The surface we are looking at belongs to a 2'-5' RNA ligase family protein from an unclassified Leptolyngbya. It is formed by two helical stretches and the loops beside them, with acidic residues at one end, a lysine and an arginine farther along, and prolines, leucines and isoleucines lying between and alongside.

Here is the target: MVNLSFWLMPEEDHRIPLAKLIEQLSDRFQSTPFTPHVTLGSGVVPWAIADLPTHLDPLVKTIPPLSLNPEPPETSDRFSKTLFIPLKTTPALTHLVTSLQQTVPASLTDCNQPHISLLYKTGVDAAAIAASLTLPLATIAFSELWAIAAPQQFESQADVQHLQCLYRGQLGDTWQNA

And here is our starting design, a 67-residue minibinder: QEGDDDAADLAALQSAFNQFMDDYIAARRRSRRRRGGASDAALDKYLDLILDEFLDAIERYQQQQQQ

Predicted structure:
């Protein structure tokens, strides 16, 4: 039994700028940096780690890469959402989340408010950054699904350091008319 | 009036940051076709500098609003 968090990952060209933003914010607020992602759901899964490709490869091959539109950054009091970028839900994202829930034999947390977190640190005042920061990305492209071993309680910098990627899948080929 | 000048400066920095990010992504895509890792490192360093300057400006603006 492993607690897995399923992450939708930005493509490399979008991931690198977001990762650098997270690194600089983490340095300024003295917190642990992390990889930019959208959490699709988390839960305790009865799969052996060696079997993750068997279970997840069929899912990722059927889901094309997708794009989501960011909204203005927000803050909250939650450790995992101290400063974050909300994303508009799309039918493609809803389909991915539903397909994931049908694939995983566990109850997953919901993904009703998709977002990319920028900072994991409670007790800081990030409101001026949220008010002033406008990402220049009208749309963010996502190309991978990861499965991450994570603590069930995710509340500390040590918890961030214990995140471990156990699976990386490339979302299926984009069908294109010639 | 002075607050208006500070807000205009932040907006100009935001616009410059937005333009740089678009150019950065385009440049990365061209660099990938050339298979040049060294040019990617130079672009990433410049991104670090621009981002650092932008975050500094936000922090200064916030401090001015508190005075």
């Amino acid at each position: 039994m492993v607690n897995l968090s399923f992450w939708l990952m930005p493509e490399e060209d979008h991931r690198i700028p977001l990762a650098k933003l997270i690194e600089q914010l983490s340095d300024r607020f003295q917190s642990t940096p992390f990889t930019p992602h959208v959490t699709l759901g988390s839960g305790v899964v009865p799969w052996a780690i060696a079997d993750l490709p068997t279970h997840l490869d069929p899912l990722v091959k059927t889901i094309p890469p997708l794009s989501l539109n960011p909204e203005p950054p927000e803050t909250s009091d939650r450790f995992s959402k101290t400063l974050f970028i909300p994303l508009k839900t799309t039918p493609a994202l809803t389909h991915l989340v539903t397909s994931l829930q049908q694939t995983v034999p566990a109850s997953l947390t919901d993904c009703n408010q998709p977002h990319i977190s920028l900072l994991y640190k409670t007790g800081v005042d990030a409101a001026a950054i949220a008010a002033s920061l406008t990402l220049p990305l009208a749309t963010i492209a996502f190309s991978e699904l990861w499965a991450i071993a994570a603590p069930q309680q995710f509340e500390s910098q040590a918890d961030v350091q214990h995140l471990q990627c156990l699976y990386r899948g490339q979302l299926g080929d984009t069908w294109q008319n010639a | 009036q002075e607050g208006d000048d500070d807000a205009a400066d932040l907006a100009a920095l935001q616009s410059a940051f937005n333009q740089f990010m678009d150019d950065y992504i385009a440049a990365r895509r061209r660099s990938r076709r050339r298979r040049g890792g060294a040019s990617d490192a130079a672009l990433d360093k410049y991104l670090d500098l621009i981002l650092d300057e932008f975050l500094d400006a936000i922090e200064r603006y916030q401090q001015q609003q508190q005075q």

The binder lays two helices on this surface. The first runs past target Thr134, Pro136 and Pro17 and brings arginines to target Glu11, Glu12 and Asp13. The second follows target Lys20, Leu21, Gln24 and Arg28, and reaches across to target Ala128 and Ile129.

Nothing here comes from a binding experiment: every structure and every effect is a prediction. Each mutant is made from the best design so far, the incumbent, and compared with it. Mutations always refer to the binder.

## Position 21

We begin with p.Met21Val, which ranks better than the starting design and becomes the incumbent. On the first helix, methionine and valine both rest against target Pro17 and Pro136, and binder Ile25 now also meets target Asp13. A compact, branched side chain may serve these proline rings with less flexibility to lose on binding.

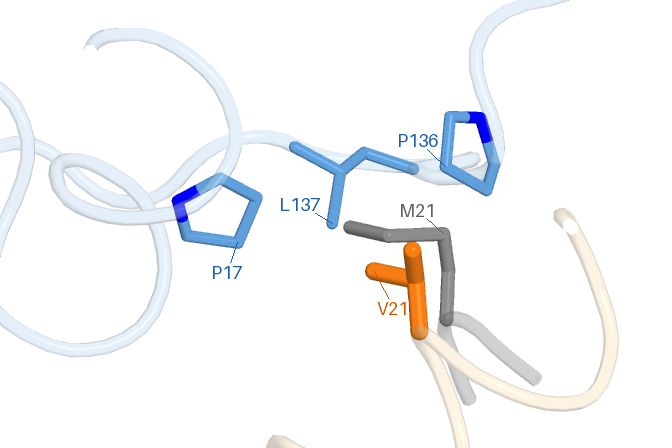
The p.Met21Val site, with the old side chain in gray, the new one in orange, and target Pro17, Pro136 and Leu137 in blue. Dashes in these pictures mark polar contacts in a single prediction; the text follows the consensus of the predictions, so the two can differ.

## Position 52

With p.Asp52Ser, predicted affinity increases, and we carry the serine forward. This second-helix residue keeps its backbone hydrogen bonds to target Gln24 and Arg28, but trades a salt bridge with that arginine for a hydrogen bond. Some packing by binder Leu55 and Glu59 is lost. Since binder Asp56 and Glu59 already offer the arginine negative charge, a further acid may simply be surplus.

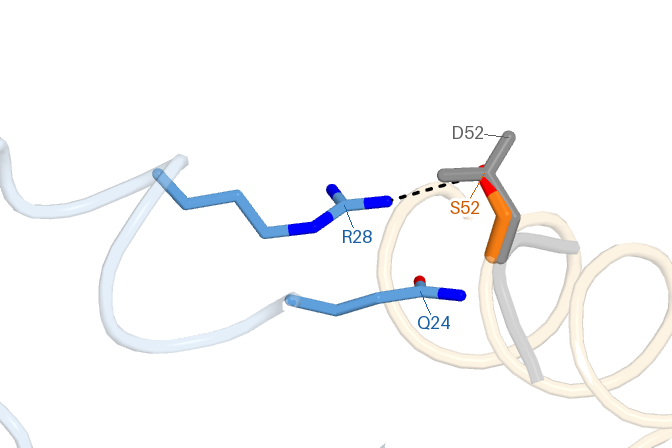
Mutation p.Asp52Ser beside target Gln24 and Arg28.

## Positions 21 and 51

The mutant p.Val21Ile/p.Leu51Ile ranks about level, so the incumbent stays. Binder residue 21 still touches target Pro136, and binder residue 51 still lies against target Lys20, Leu21 and Gln24. Both sites appear to accept a modest reshaping of a hydrophobic side chain.

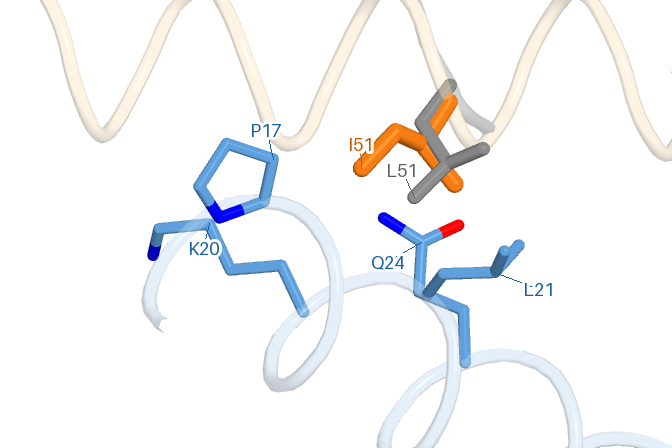
Mutation p.Leu51Ile among target Pro17, Lys20, Leu21 and Gln24.

## Positions 25 and 37

For p.Ile25Ser/p.Gly37Asn, computed binding goes down sharply, and we keep neither mutation. In the incumbent, Ile25 leans on target His14, while Gly37 sits in the binder's loop without a lasting target contact. The mutant cannot be placed reliably on the target. Serine may remove useful hydrophobic surface, or the loop may need glycine's flexibility; we cannot separate the two.

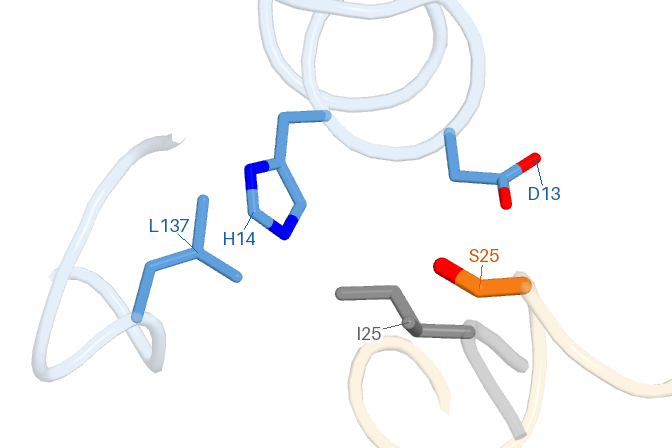
Mutation p.Ile25Ser with target Asp13, His14 and Leu137.

## Positions 29 and 37

Next, p.Arg29Tyr/p.Gly37His ranks far worse and is set aside. Binder Arg29 forms salt bridges with target Glu11 and Asp13, which a neutral tyrosine cannot reproduce, though we have no trustworthy model of the new complex. Lost charge pairing is plausible, but notice that this mutant and the previous one both replace the loop glycine.

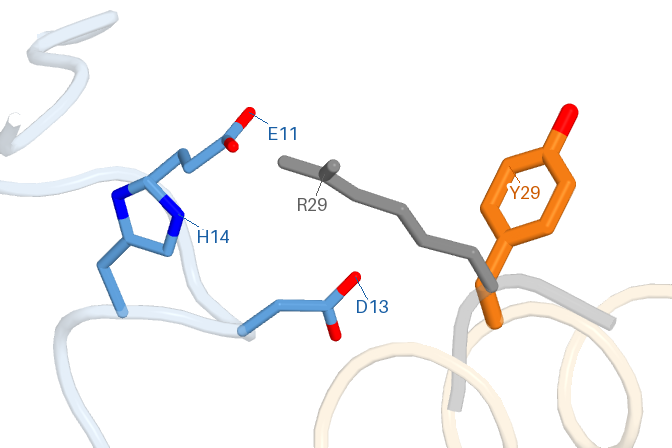
Mutation p.Arg29Tyr near target Glu11, Asp13 and His14.

## Position 24

On its own, p.Tyr24Leu is expected to reduce affinity greatly, so the tyrosine stays. Its ring lies against target Pro17, whereas leucine finds no steady partner. Other contacts shift too: binder Ile25 leaves target His14, and binder Asp44 leaves target Lys20. Aromatic rings pair well with proline, and this one may help seat the whole binder.

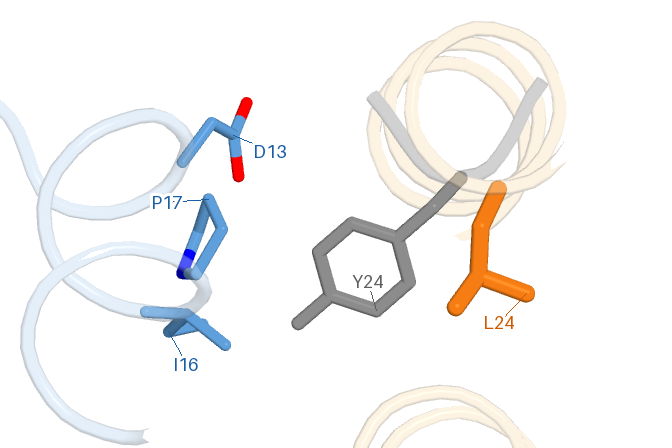
Mutation p.Tyr24Leu with target Asp13, Ile16 and Pro17.

## Positions 18 and 51

Predicted affinity is essentially unchanged by p.Asn18Phe/p.Leu51Met, and the incumbent holds. Phenylalanine gives up asparagine's hydrogen bond to target Thr134, keeps target Pro136 and adds target Leu135. Methionine meets the same target residues as leucine: Lys20, Leu21 and Gln24. Gains and losses may cancel, or both positions may be tolerant.

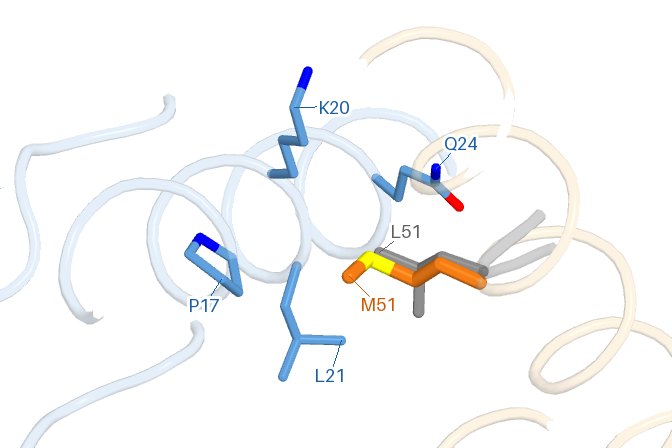
Mutation p.Leu51Met among target Pro17, Lys20, Leu21 and Gln24.

## Positions 25 and 54

The mutant p.Ile25Val/p.Phe54Thr is predicted to bind more tightly and takes over as incumbent. Valine keeps the contact with target His14 and adds target Asp13. Threonine loses phenylalanine's contact with target Leu133, but binder Gln14 now settles against target Leu133 and Thr134, hydrogen bonding to the latter's backbone. Smaller side chains may let the first helix sit closer, although neither mutation can take the credit alone.

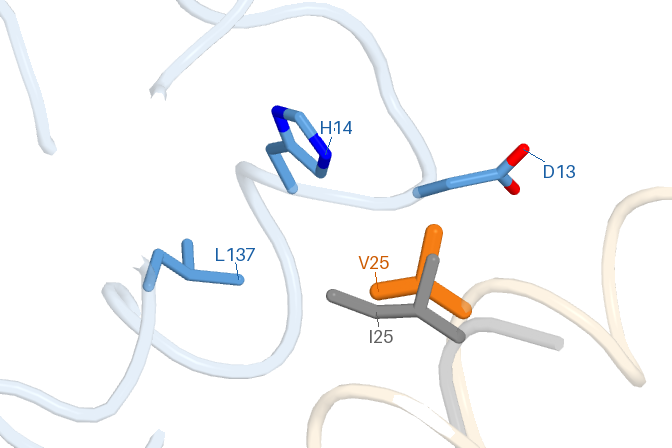
Mutation p.Ile25Val with target Asp13, His14 and Leu137.

## Position 4

With p.Asp4Glu, computed binding stays about where it is, and we retain aspartate. Neither acid engages the target steadily from this spot near the binder's amino terminus, so a longer side chain with the same charge presumably has little to alter.

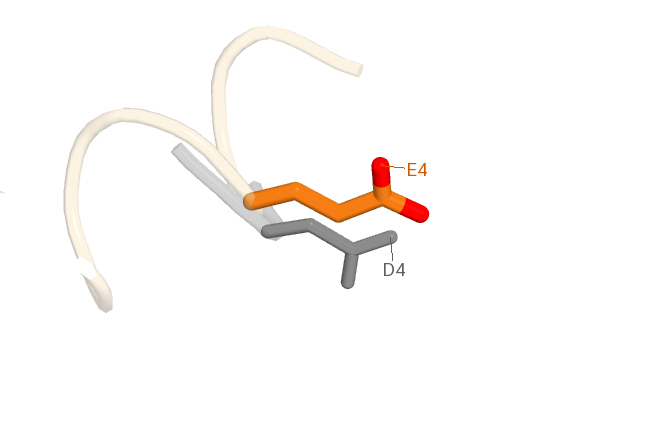
Mutation p.Asp4Glu, with no target residue near enough to draw.

## Positions 47 and 55

Predicted affinity decreases steeply for p.Leu47Met/p.Leu55Glu, which is discarded. In the incumbent, Leu47 covers target Pro17 and Lys20, and Leu55 covers target Leu25 and Arg28; the mutant has no dependable bound arrangement. Glutamate might look attractive beside an arginine, but burying a charge against leucine is costly. That is the likelier explanation, though the methionine may contribute.

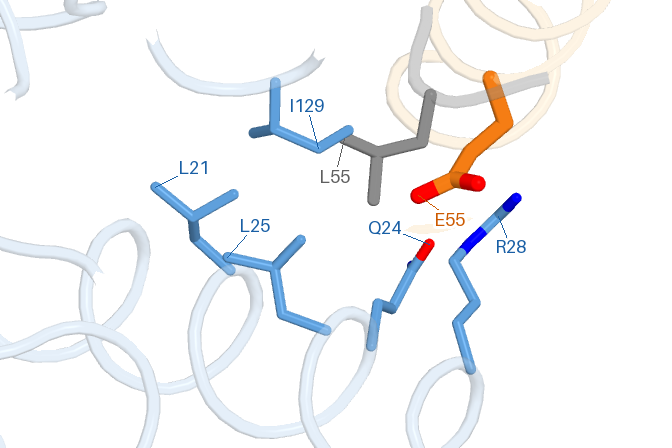
Mutation p.Leu55Glu, with the mutant superimposed on the incumbent's pose, beside target Leu21, Gln24, Leu25, Arg28 and Ile129.

## Positions 51 and 58

Together, p.Leu51Val/p.Ile58Leu are expected to enhance affinity, and both go forward. Each position keeps its partners: target Lys20, Leu21 and Gln24 for the valine, and target Ile129, Ser132 and Leu133 for the leucine. What changes is nearby, where binder Leu47 gains target Ile16 and binder Leu55 gains target Leu21. This suggests that the pair lets the second helix fit more snugly.

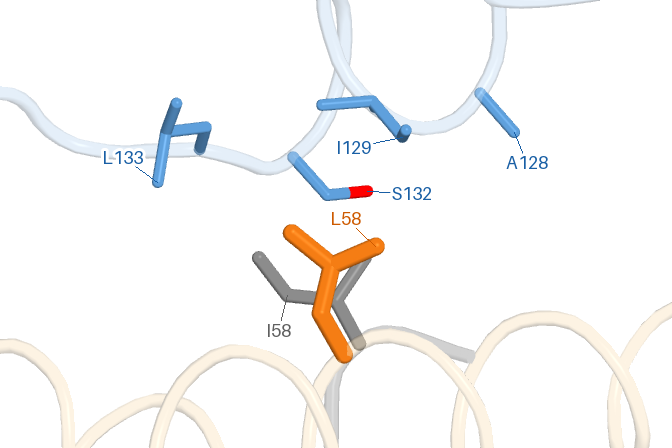
Mutation p.Ile58Leu with target Ala128, Ile129, Ser132 and Leu133.

## Positions 18 and 62

Computed binding goes up with p.Asn18Arg/p.Gln62Ile, our new incumbent. Arginine rests on target Pro136, as asparagine does, with no salt bridge appearing. Isoleucine extends glutamine's contact with target Ala128 to include target Ile129, while binder Arg28 loses touch with target Ile16. Better hydrophobic coverage at the end of the second helix could explain the gain, but the two mutations are not tested apart.

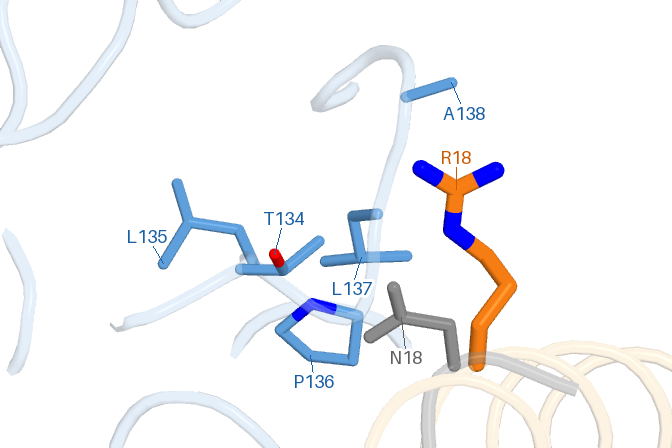
Mutation p.Asn18Arg along the target loop from Thr134 to Ala138.

## Positions 22 and 54

The mutant p.Asp22Glu/p.Thr54Phe is predicted to bind more weakly and is not adopted. Binder residue 22 has no steady target partner in either form. The restored phenylalanine regains target Leu133, and binder Gln14 loses it, reversing the exchange we saw earlier. The bulky ring may keep that glutamine from its preferred position.

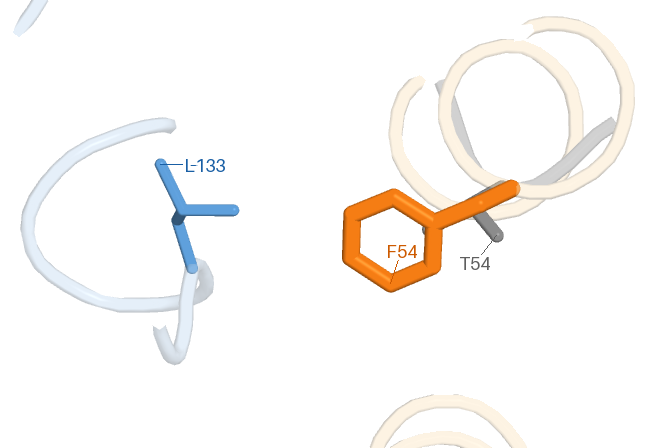
Mutation p.Thr54Phe beside target Leu133.

## Positions 3 and 61

For p.Gly3Ala/p.Tyr61Phe, the ranking hardly moves, and the incumbent remains. Binder residue 3 makes no persistent target contact either way, and both rings at binder position 61 lie against target Ser132. The tyrosine hydroxyl therefore seems dispensable here.

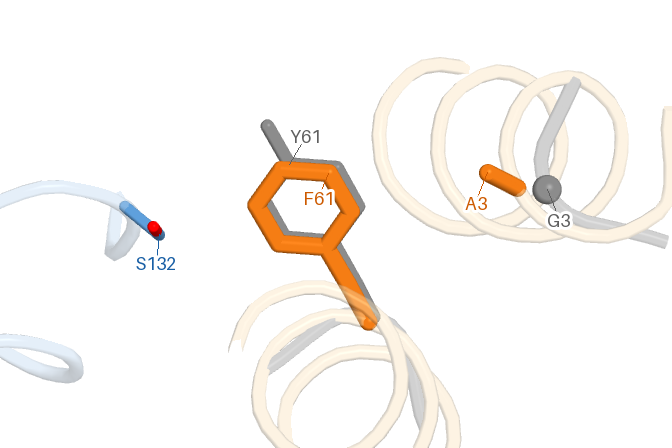
Mutations p.Gly3Ala/p.Tyr61Phe, shown with target Ser132.

## Positions 22 and 32

Now p.Asp22Glu/p.Arg32Lys leaves predicted affinity much the same, so neither is kept. Binder residue 22 again has no regular target partner. Lysine preserves arginine's salt bridge to target Asp13 and adds one to target Glu12, without evident benefit. Because p.Asp22Glu seems harmless here, phenylalanine becomes the stronger suspect in the p.Asp22Glu/p.Thr54Phe result.

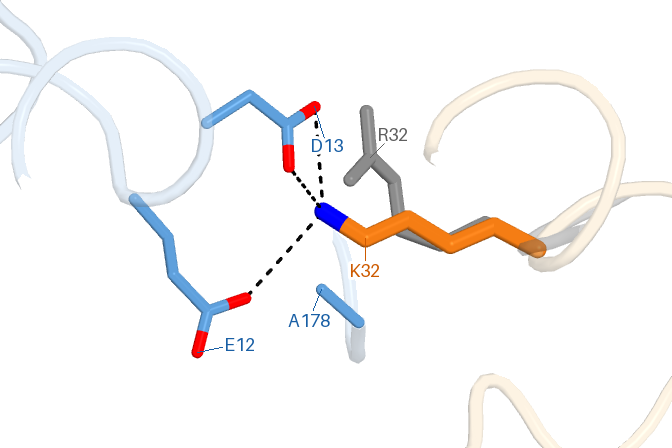
Mutation p.Arg32Lys with target Glu12, Asp13 and Ala178.

## Position 55

The single mutation p.Leu55Gln ranks far worse, and we keep leucine. Leucine nestles among target Leu21, Gln24, Leu25 and Arg28; glutamine abandons them for a hydrogen bond to the backbone of target Thr134. Binder Gln14 loses its own bond to that backbone, and binder Arg18 loses target Pro136. A polar group here seems to disturb both helices, consistent with the earlier glutamate-containing mutant.

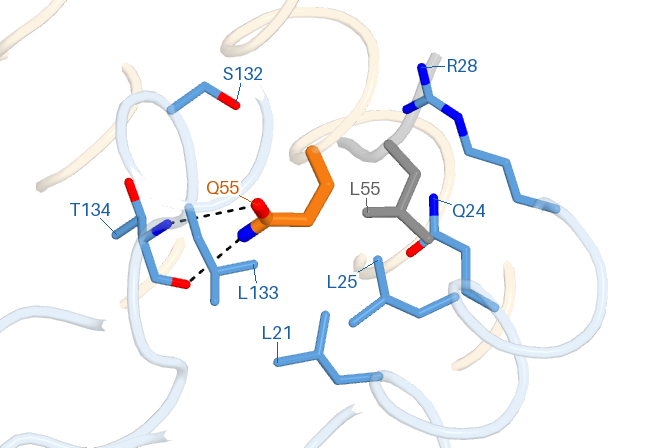
Mutation p.Leu55Gln with target Leu21, Gln24, Leu25, Arg28 and Ser132 through Thr134.

## Positions 27 and 32

With p.Ala27Lys/p.Arg32Lys, computed binding is about equal to the incumbent's, and neither mutation is retained. Binder residue 27 has no stable target contact before or after. This time binder Lys32 has none either, so the salt bridge to target Asp13 disappears. Pairing at this edge apparently matters little.

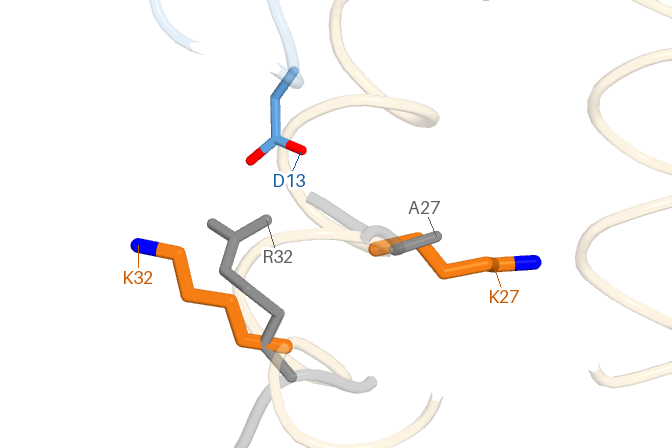
Mutations p.Ala27Lys/p.Arg32Lys, shown with target Asp13.

## The design and its target

The best design overall carries p.Asn18Arg/p.Met21Val/p.Ile25Val/p.Leu51Val/p.Asp52Ser/p.Phe54Thr/p.Ile58Leu/p.Gln62Ile. It ranks far better than the start, and its interface is predicted with confidence.

Here is its sequence: QEGDDDAADLAALQSAFRQFVDDYVAARRRSRRRRGGASDAALDKYLDLIVSETLDALERYIQQQQQ

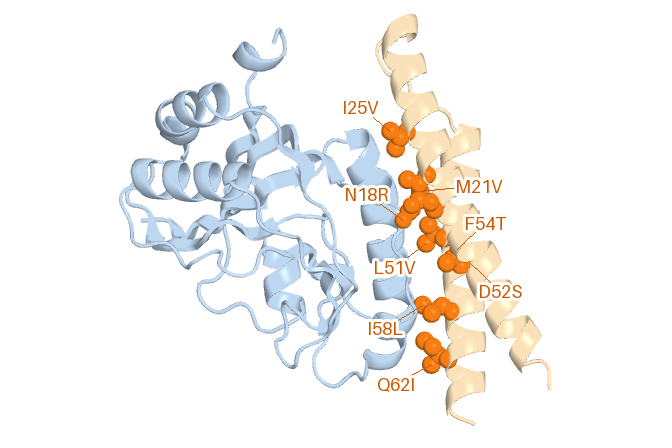
The whole final complex, with the target in pale blue, the binder in pale orange, and side chains that differ from the start as orange spheres.

So what does this target want? Most clearly, the predictions favor tyrosine at binder position 24, against target Ile16 and Pro17, and leucine at binder position 55, against target Leu21 and Leu25. A single substitution at either carries a large predicted cost.

Around these anchors, they favor aliphatic side chains of modest size. Binder Val21 meets the target's prolines, binder Val25 meets target His14, and binder Leu47 and Val51 flank target Lys20. Binder Leu58 and Ile62 cover the patch around target Ile129. Several of these arrive in pairs, so their individual worth is uncertain.

Polar contacts complete the modelled interface. Binder Gln14 hydrogen bonds to the target backbone at Ser132 and Thr134, and binder Arg28 and Arg29 face the target's acidic end. Binder Asp48 pairs with target Lys20, and binder Asp56 and Glu59 with target Arg28, while serine is preferred to another acid at binder position 52.

The predictions argue against a polar or charged side chain at binder position 55, against trading the ring at 24 for leucine, and probably against a bulky ring at 54. With less certainty, they also favor keeping binder position 25 hydrophobic and leaving binder Arg29 and the loop's Gly37 in place.